# Fitting a minibinder to an L,D-TPase catalytic domain-containing protein

A phenylalanine, with its flat, nonpolar ring, sits on one strand of the target site. Leucines, isoleucines, a valine and a methionine share the site with it, as do charged lysines, arginines and glutamates. The target is an L,D-TPase catalytic domain-containing protein, and the design is a 64-residue minibinder.

Target sequence: MLLFSVLIFIFSFNNAFAYETADLVIVIKSKRVMFLMKEGKILKAYRVALGKNPSGRKTSQGDGKTPEGRYYIVGRNPNSSFYKALKISYPNEKDIEQAARLKVNPGGGIMIHGLSKKVEYLGKYHIIDDWTEGCIAVTNEEMDEIWRMVPDGTTIEILP

Starting binder: MIEILPKKIKYKELNLDEAQGTIKVDDLSIYTQDEEKDGKKYRKYIVVEGPGENISVFILIFKL

Predicted structure:
């Protein structure tokens, strides 16, 4: 009975905490992985696709790069052409300073988002390539989970 | 304060005997190994990617 209760708790933890909220999101670009964190615990991990030019931090509009640095979730779009989207606060102060030195537009509109209707059928296979213009892409099922678990204002750290 | 130290180590350098807890997501296996050094507590996640012989490993370390 005690062992059965422990197993139920483990399975319930995976299922029952679908609505537990993250206090930190970590993206490791070199590993194409995103973690949802709470008080130092990994709640969820996802494989992600990045911008089509994934090496190096984003410096300018149209460079196809995913940002690197510390940002925040600052908005959400439930009716995105990519299913649902969470807006990341790119550019930050460092990005703006760098863009000014380079005399370029740093861009914006960097999101965590799902898959468009045309490519939804790929599911997890979407990650074979980095295909975005700089956003971080997941499946639509994964995006629903992220939508519920990541409040506005949550810190996101995007690492090389 | 959270420090993230992604380190590449080979599978043969990996010691999982003292790992606590396992989370499996897709091709990821995530092991937790809490440590204490100089009176400070750390949570270390050992993240193993892929099955079989072609794995990669990296470590996330959080100061508690």
């Amino acid at each position: 009975m005690l062992l059965f209760s422990v197993l139920i708790f483990i399975f319930s933890f995976n299922n029952a905490f679908a609505y537990e909220t993250a206090d930190l999101v970590i993206v490791i670009k070199s590993k194409r992985v995103m973690f949802l964190m709470k008080e130092g615990k990994i709640l969820k991990a996802y494989r992600v696709a990045l911008g089509k030019n994934p090496s190096g931090r984003k410096t300018s509009q149209g460079d196809g790069k995913t940002p690197e640095g510390r940002y925040y979730i600052v908005g959400r779009n439930p009716n995105s052409s990519f299913y649902k989207a969470l807006k990341i606060s790119y550019p930050n102060e460092k990005d703006i300073e760098q863009a000014a030195r380079l005399k370029v537009n740093p861009g914006g509109g960097i999101m965590i988002h799902g898959l468009s209707k045309k490519v939804e059928y790929l599911g997890k296979y979407h990650i074979i390539d980095d295909w975005t213009e700089g956003c971080i892409a997941v499946t639509n099922e994964e995006m629903d989970e992220i939508w519920r678990m990541v409040p506005d204002g949550t810190t996101i750290e995007i690492l090389p | 304060m959270i420090e993230i130290l992604p380190k590449k180590i080979k599978y043969k350098e990996l010691n999982l005997d003292e790992a606590q807890g396992t989370i499996k997501v897709d091709d990821l296996s995530i092991y937790t190994q809490d440590e204490e050094k100089d009176g400070k507590k750390y949570r270390k996640y050992i993240v193993v990617e892929g099955p079989g012989e072609n794995i990669s490993v990296f470590i996330l370390i959080f100061k508690l």

Every structure and every effect on binding here is a computational model's presumably sensible guess, and none has been measured. Each trial makes one mutation in the working design, meaning the best binder so far, and is judged against it. The starting binder has no reliably predicted position on the target.

## I23→M

What happens when I23, on the binder's second strand, becomes methionine?

The mutation is computed to be favorable and enters the working design. The binder now takes a definite position, with M23 resting against target I42. Methionine is longer and more flexible than isoleucine, which may help it reach this nonpolar partner.

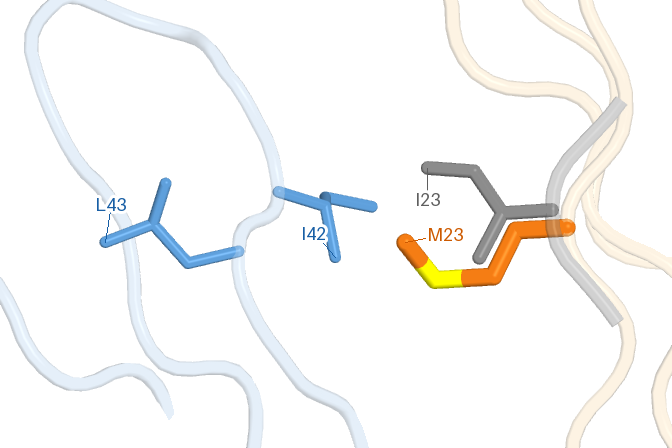
I23→M near target I42 and L43, with the old side chain in gray, the new one in orange and target residues in blue. These views use one predicted model apiece and draw its polar contacts as dashes; the text follows the consensus of the predictions, so the two can differ.

## V47→Q

How does glutamine fare in place of V47 on the binder's fourth strand?

It is computed to be strongly unfavorable, so valine stays. Binder V47 only grazes target F35, yet with glutamine the binder cannot be placed reliably. A longer, polar side chain probably fits poorly beside that ring.

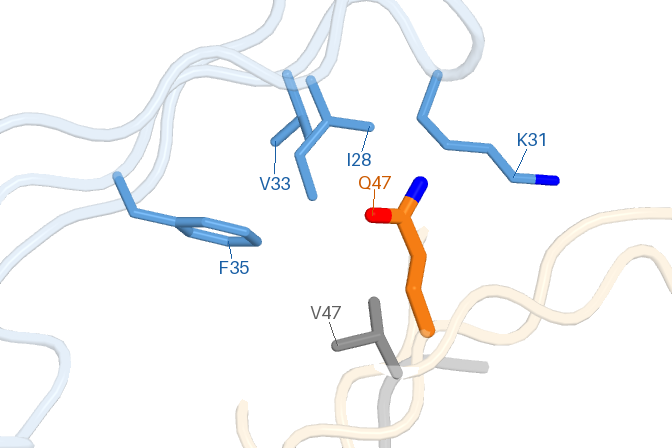
V47→Q among target I28, K31, V33 and F35.

## L28→Y

What does tyrosine do at L28, on the binder's third strand?

This swap is computed to be unfavorable and is dropped. Leucine lies against target R47, whose charged tip sits on a hydrocarbon stem. Tyrosine leaves the complex uncertain, perhaps because its rigid ring needs more room.

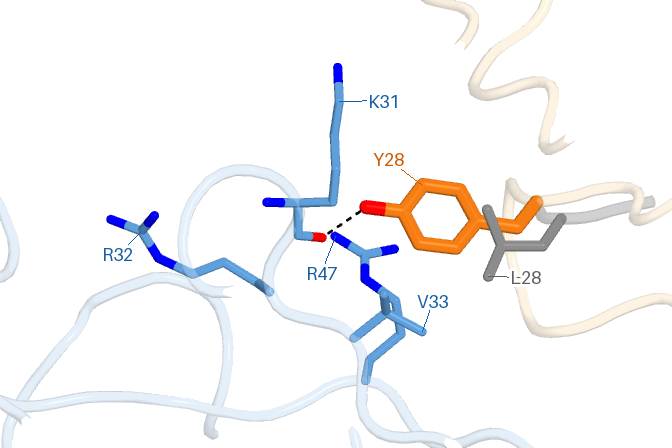
L28→Y with target K31, R32, V33 and R47.

## Y45→K

And if lysine replaces Y45 on the binder's fourth strand?

The computed effect is roughly neutral, and the working design keeps tyrosine. Y45 touches target G40, K41 and I42 and hydrogen-bonds to the backbone of G40 and I42, while lysine finds no lasting partner. The binder also sits differently, so the tie says little about what tyrosine contributes in the original arrangement.

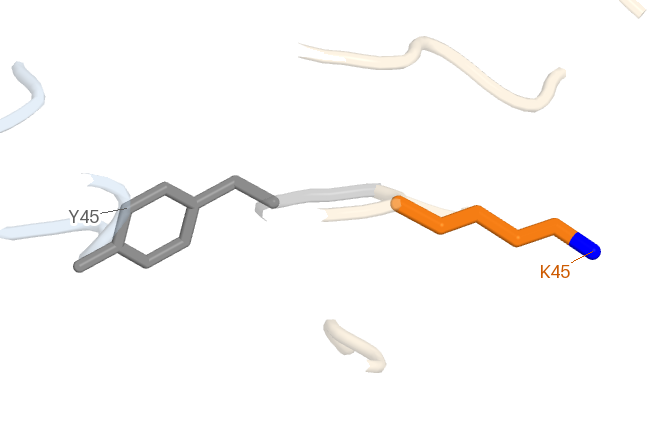
Y45→K with the old binder overlaid on the new pose, and no target residue near enough to draw.

## L28→R

How does binder position 28 respond to arginine?

Arginine is computed to be unfavorable, and L28 remains. Leucine's contact with target R47 gives way to an unresolved complex. Repulsion between the arginines is plausible, but tyrosine also does poorly, suggesting a broader preference for a compact, nonpolar side chain.

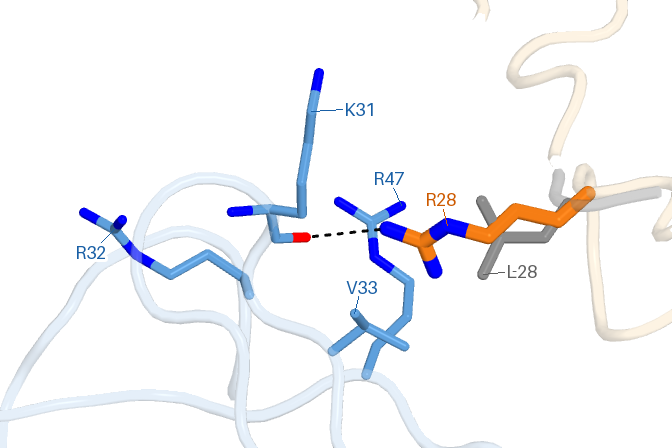
L28→R with target K31, R32, V33 and R47.

## E49→M

What follows from trading E49, on the binder's fourth strand, for methionine?

The trade is computed to be about neutral and is not adopted. Glutamate's salt bridge to target R47 is replaced by packing against target K31 and R47. Elsewhere, binder L60 gains target I28, while binder V25 and F62 lose target A45 and G40, respectively. The gains and losses may simply cancel.

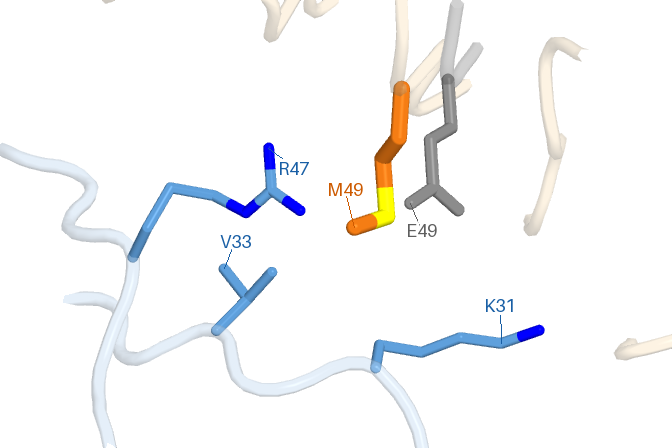
E49→M beside target K31, V33 and R47.

## S56→N

What if S56, in a binder loop, becomes asparagine?

Little change is computed, so serine stays. Serine hydrogen-bonds to target K31, whereas asparagine makes no persistent contact. That bond seems to add little, possibly because water can satisfy the same groups.

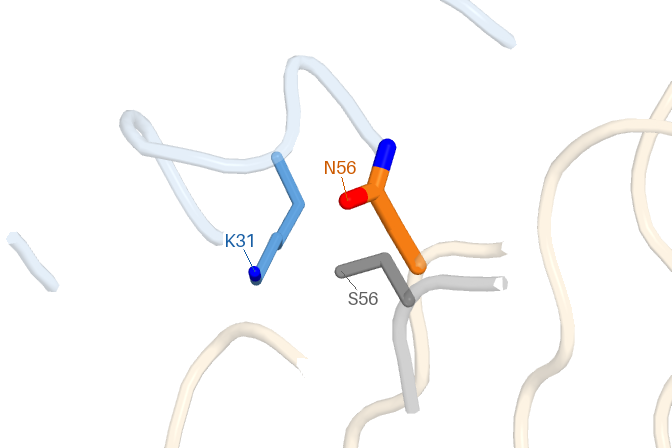
S56→N beside target K31.

## D26→P

How does proline compare with the binder's loop residue D26?

Proline is computed to be highly unfavorable and is discarded. Aspartate lies against target K124 and forms a salt bridge with it, while the mutant has no dependable placement. Proline removes the charge and also restricts the backbone, and either could be responsible.

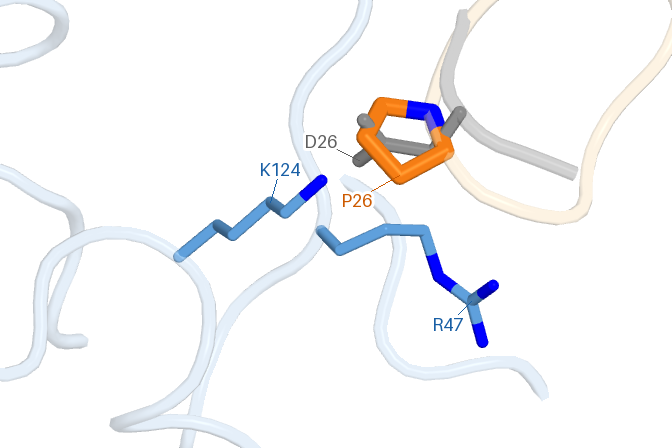
D26→P with target R47 and K124.

## M23→V

What does valine bring to binder position 23?

The computed result is unfavorable, leaving M23 in place. Methionine reaches target I42, but with valine the binder's position becomes uncertain, as it is with the original isoleucine. Both branch close to the backbone and may lack the reach.

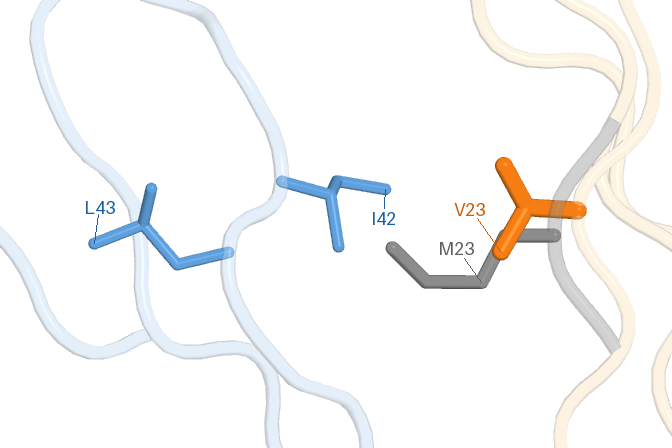
M23→V near target I42 and L43.

## D27→E

What is the effect of lengthening the binder's loop residue D27 to glutamate?

It is computed to be unfavorable, and D27 is retained. Aspartate forms a salt bridge with target R47, and glutamate yields no convincing complex. Since the charge is unchanged, the side chain's length or its influence on loop shape probably matters.

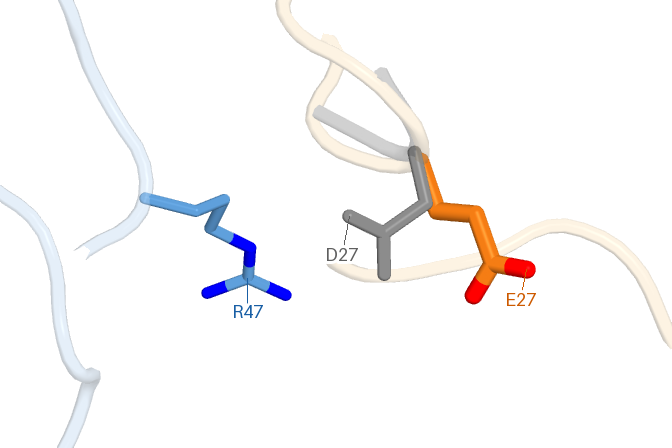
D27→E beside target R47.

## V25→L

How does the design change when V25, on the binder's second strand, becomes leucine?

Leucine is computed to be favorable and joins M23 in the working design. Valine touches only target A45, while leucine, one carbon larger, extends across target A45, Y46 and R47.

Other contacts shift too. Binder L28, I30 and Y45 gain target K31, F35 and M37, respectively, while binder D26 loses its salt bridge and packing with target K124, and binder F58 leaves target F35. The broader packing appears to outweigh those losses.

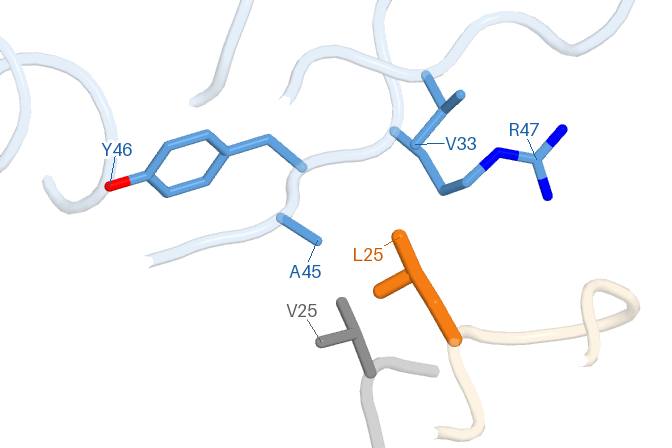
V25→L among target V33, A45, Y46 and R47.

## D26→E

What happens with glutamate at binder position 26?

A strongly unfavorable effect is computed, so aspartate stays. D26 now rests against target R47, and the glutamate version has no settled position. Negative charge alone is evidently not enough. Taken with proline, this suggests that aspartate supports a particular loop shape.

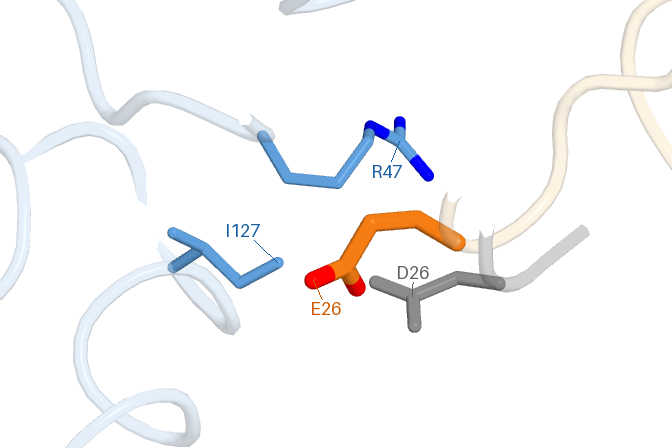
D26→E overlaid on the earlier design's pose, with target R47 and I127.

## F62→R

How does arginine fare in place of F62 on the binder's fifth strand?

The mutation is computed to be very unfavorable and is left behind. Phenylalanine covers target L24, I26, M37 and G40, a largely nonpolar patch. With arginine no reliable complex emerges, probably because burying a charge there is costly.

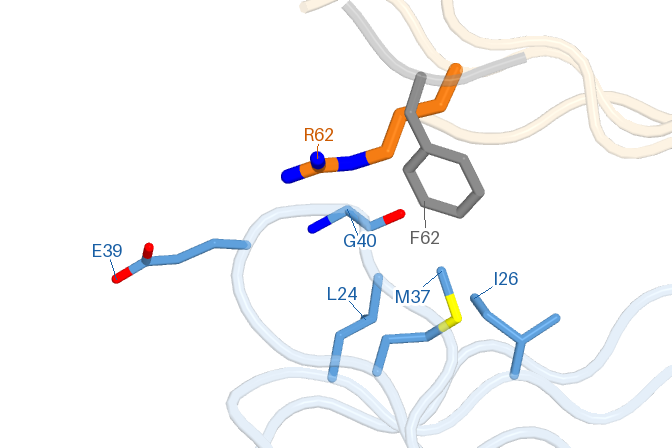
F62→R among target L24, I26, M37, E39 and G40.

## L25→Q

And if glutamine takes over from binder L25?

That is computed to be unfavorable, and leucine is kept. Glutamine holds on to target A45 but loses Y46 and R47. Binder D26 moves from target R47 back to its salt bridge with target K124, binder M23 gains target K44, and binder L28 loses target K31 and V33. As valine also touches only A45, leucine's advantage seems to combine length with nonpolar character.

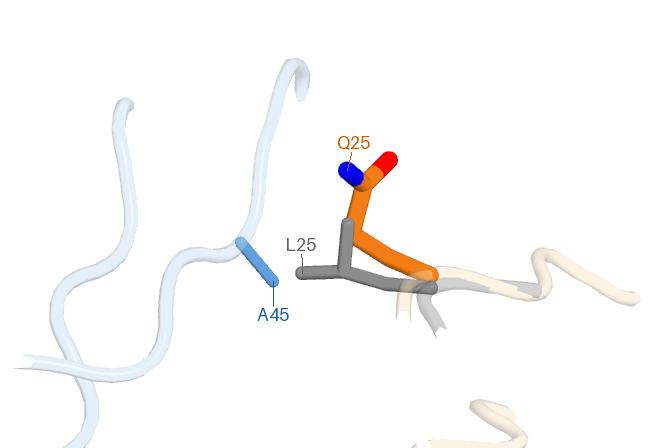
L25→Q beside target A45, with the old binder overlaid on the new pose.

## M23→A

What comes of shortening binder M23 to alanine?

Alanine is computed to be sharply unfavorable and is not carried forward. The working design holds M23 against target I42, whereas the mutant cannot be positioned with confidence. A lone methyl group presumably falls well short of that partner.

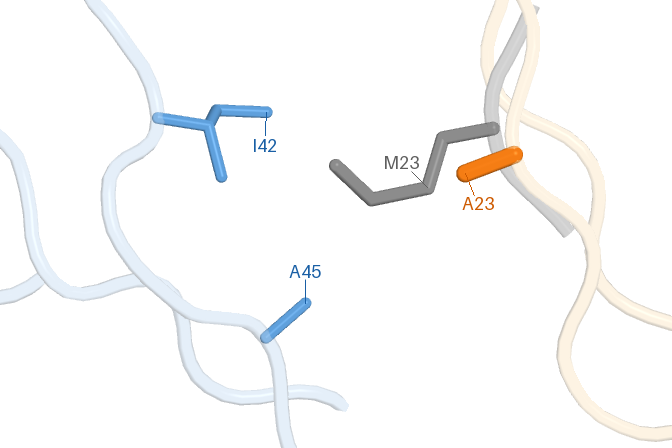
M23→A overlaid on the earlier design's pose, with target I42 and A45.

## M23→K

What about lysine at binder position 23?

Here too the computed outcome is strongly unfavorable, and methionine remains. Lysine is also long and unbranched, but the arrangement that brings M23 onto target I42 gives way to an uncertain one. The position appears to need a nonpolar tip as well as reach.

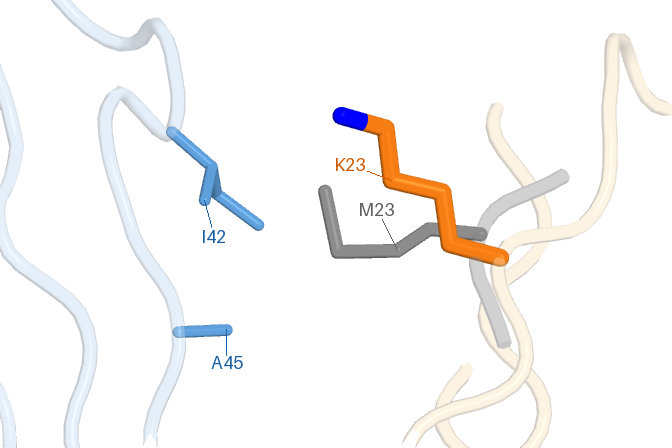
M23→K overlaid on the earlier design's pose, with target I42 and A45.

## E49→W

How does binder position 49 respond to tryptophan?

Tryptophan is computed to be highly unfavorable, so E49 stays. Glutamate at this stage touches target K31 and forms salt bridges with target K31 and R47, while the mutant lacks a clear placement. Methionine is tolerated in an earlier working design, which makes bulk a likelier cause than lost charge.

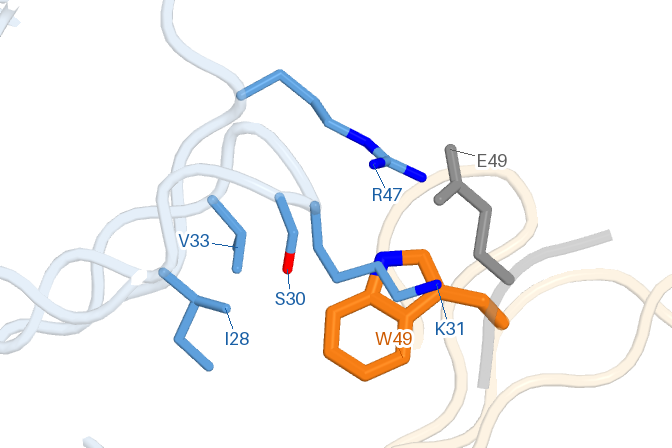
E49→W among target I28, S30, K31, V33 and R47.

## D26→W

What does tryptophan do in place of binder D26?

It is computed to be very unfavorable and is set aside. Aspartate lies against target R47, and the large ring leaves the complex unresolved. Proline, glutamate and tryptophan all fare badly here, which that modest contact does not explain. A role for aspartate in shaping the loop would fit all three.

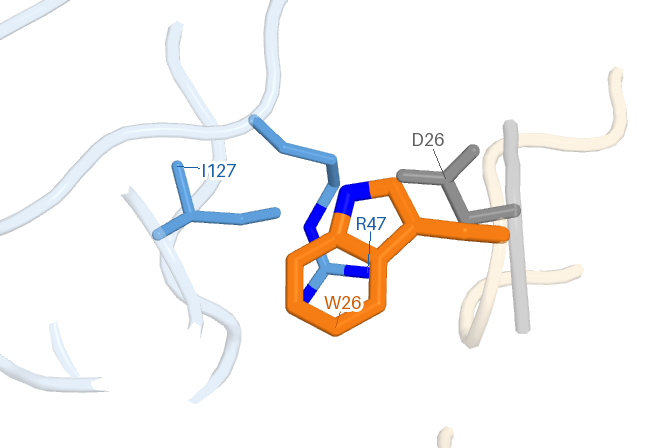
D26→W overlaid on the earlier design's pose, with target R47 and I127.

## P6→Y

What happens when P6, on the binder's first strand, becomes tyrosine?

The mutation is computed to be strongly favorable and enters the working design. Proline has no lasting contact, whereas tyrosine lies against L159 and P160 at the end of the target chain. Binder I4 gains target L24, and binder K8 hydrogen-bonds to the backbone of target P160.

In exchange, binder L28 loses its packing on target K31, binder S56 loses a hydrogen bond to it, and binder E49 loses its salt bridge to target R47. The benefit may come from the ring's packing, from a more regular strand without proline, or from both.

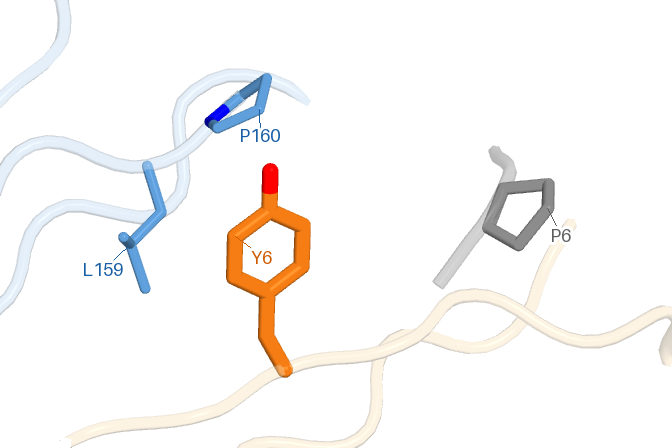
P6→Y beside target L159 and P160, with the old binder overlaid on the new pose.

## P6→Y + I23→M + V25→L

Which design comes out best overall?

The binder carrying P6→Y + I23→M + V25→L does. Together these mutations are computed to be strongly favorable relative to the start, and the interface is predicted with confidence.

Final binder: MIEILYKKIKYKELNLDEAQGTMKLDDLSIYTQDEEKDGKKYRKYIVVEGPGENISVFILIFKL

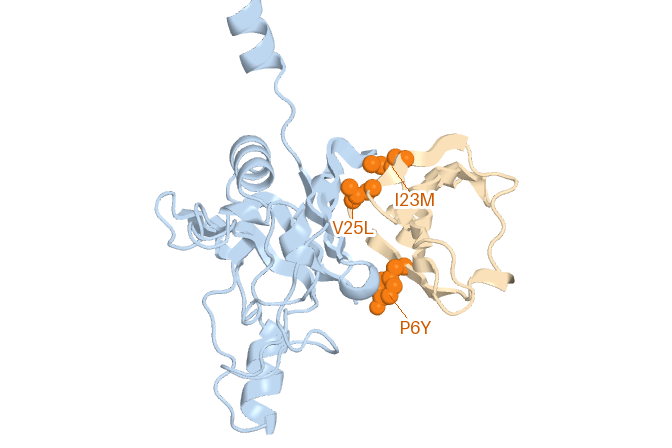
The whole final complex, with the target in pale blue, the binder in pale orange and the side chains of P6→Y + I23→M + V25→L as orange spheres.

## What does this target want from a binder?

The predictions favor broad nonpolar coverage of the target's strands. On the binder, that means a long, flexible, uncharged side chain at 23 for target I42, leucine at 25 for target A45, Y46 and R47, and tyrosine at 6 for target L159 and P160. Binder F62 supplies a ring for target L24, I26 and M37. Compact nonpolar residues suit binder 47, against target K31 and F35, and binder 28, against target V33 and R47. Binder I4, I30, F58 and L60 extend this surface, although no trial tests them.

Among polar residues, the predictions favor aspartate at both binder 26 and 27, the first touching target R47 and the second forming a salt bridge with it. Binder Y45, E49 and S56 each accept one substitution with little computed change, though at 45 the binder shifts position.

Modelled binding suffers when charged or polar groups replace the nonpolar binder residues at 23, 25, 28, 47 or 62, when 23 is shortened, and when large rings occupy 28 or 49. It also suffers with every replacement tried for the loop aspartates, even glutamate.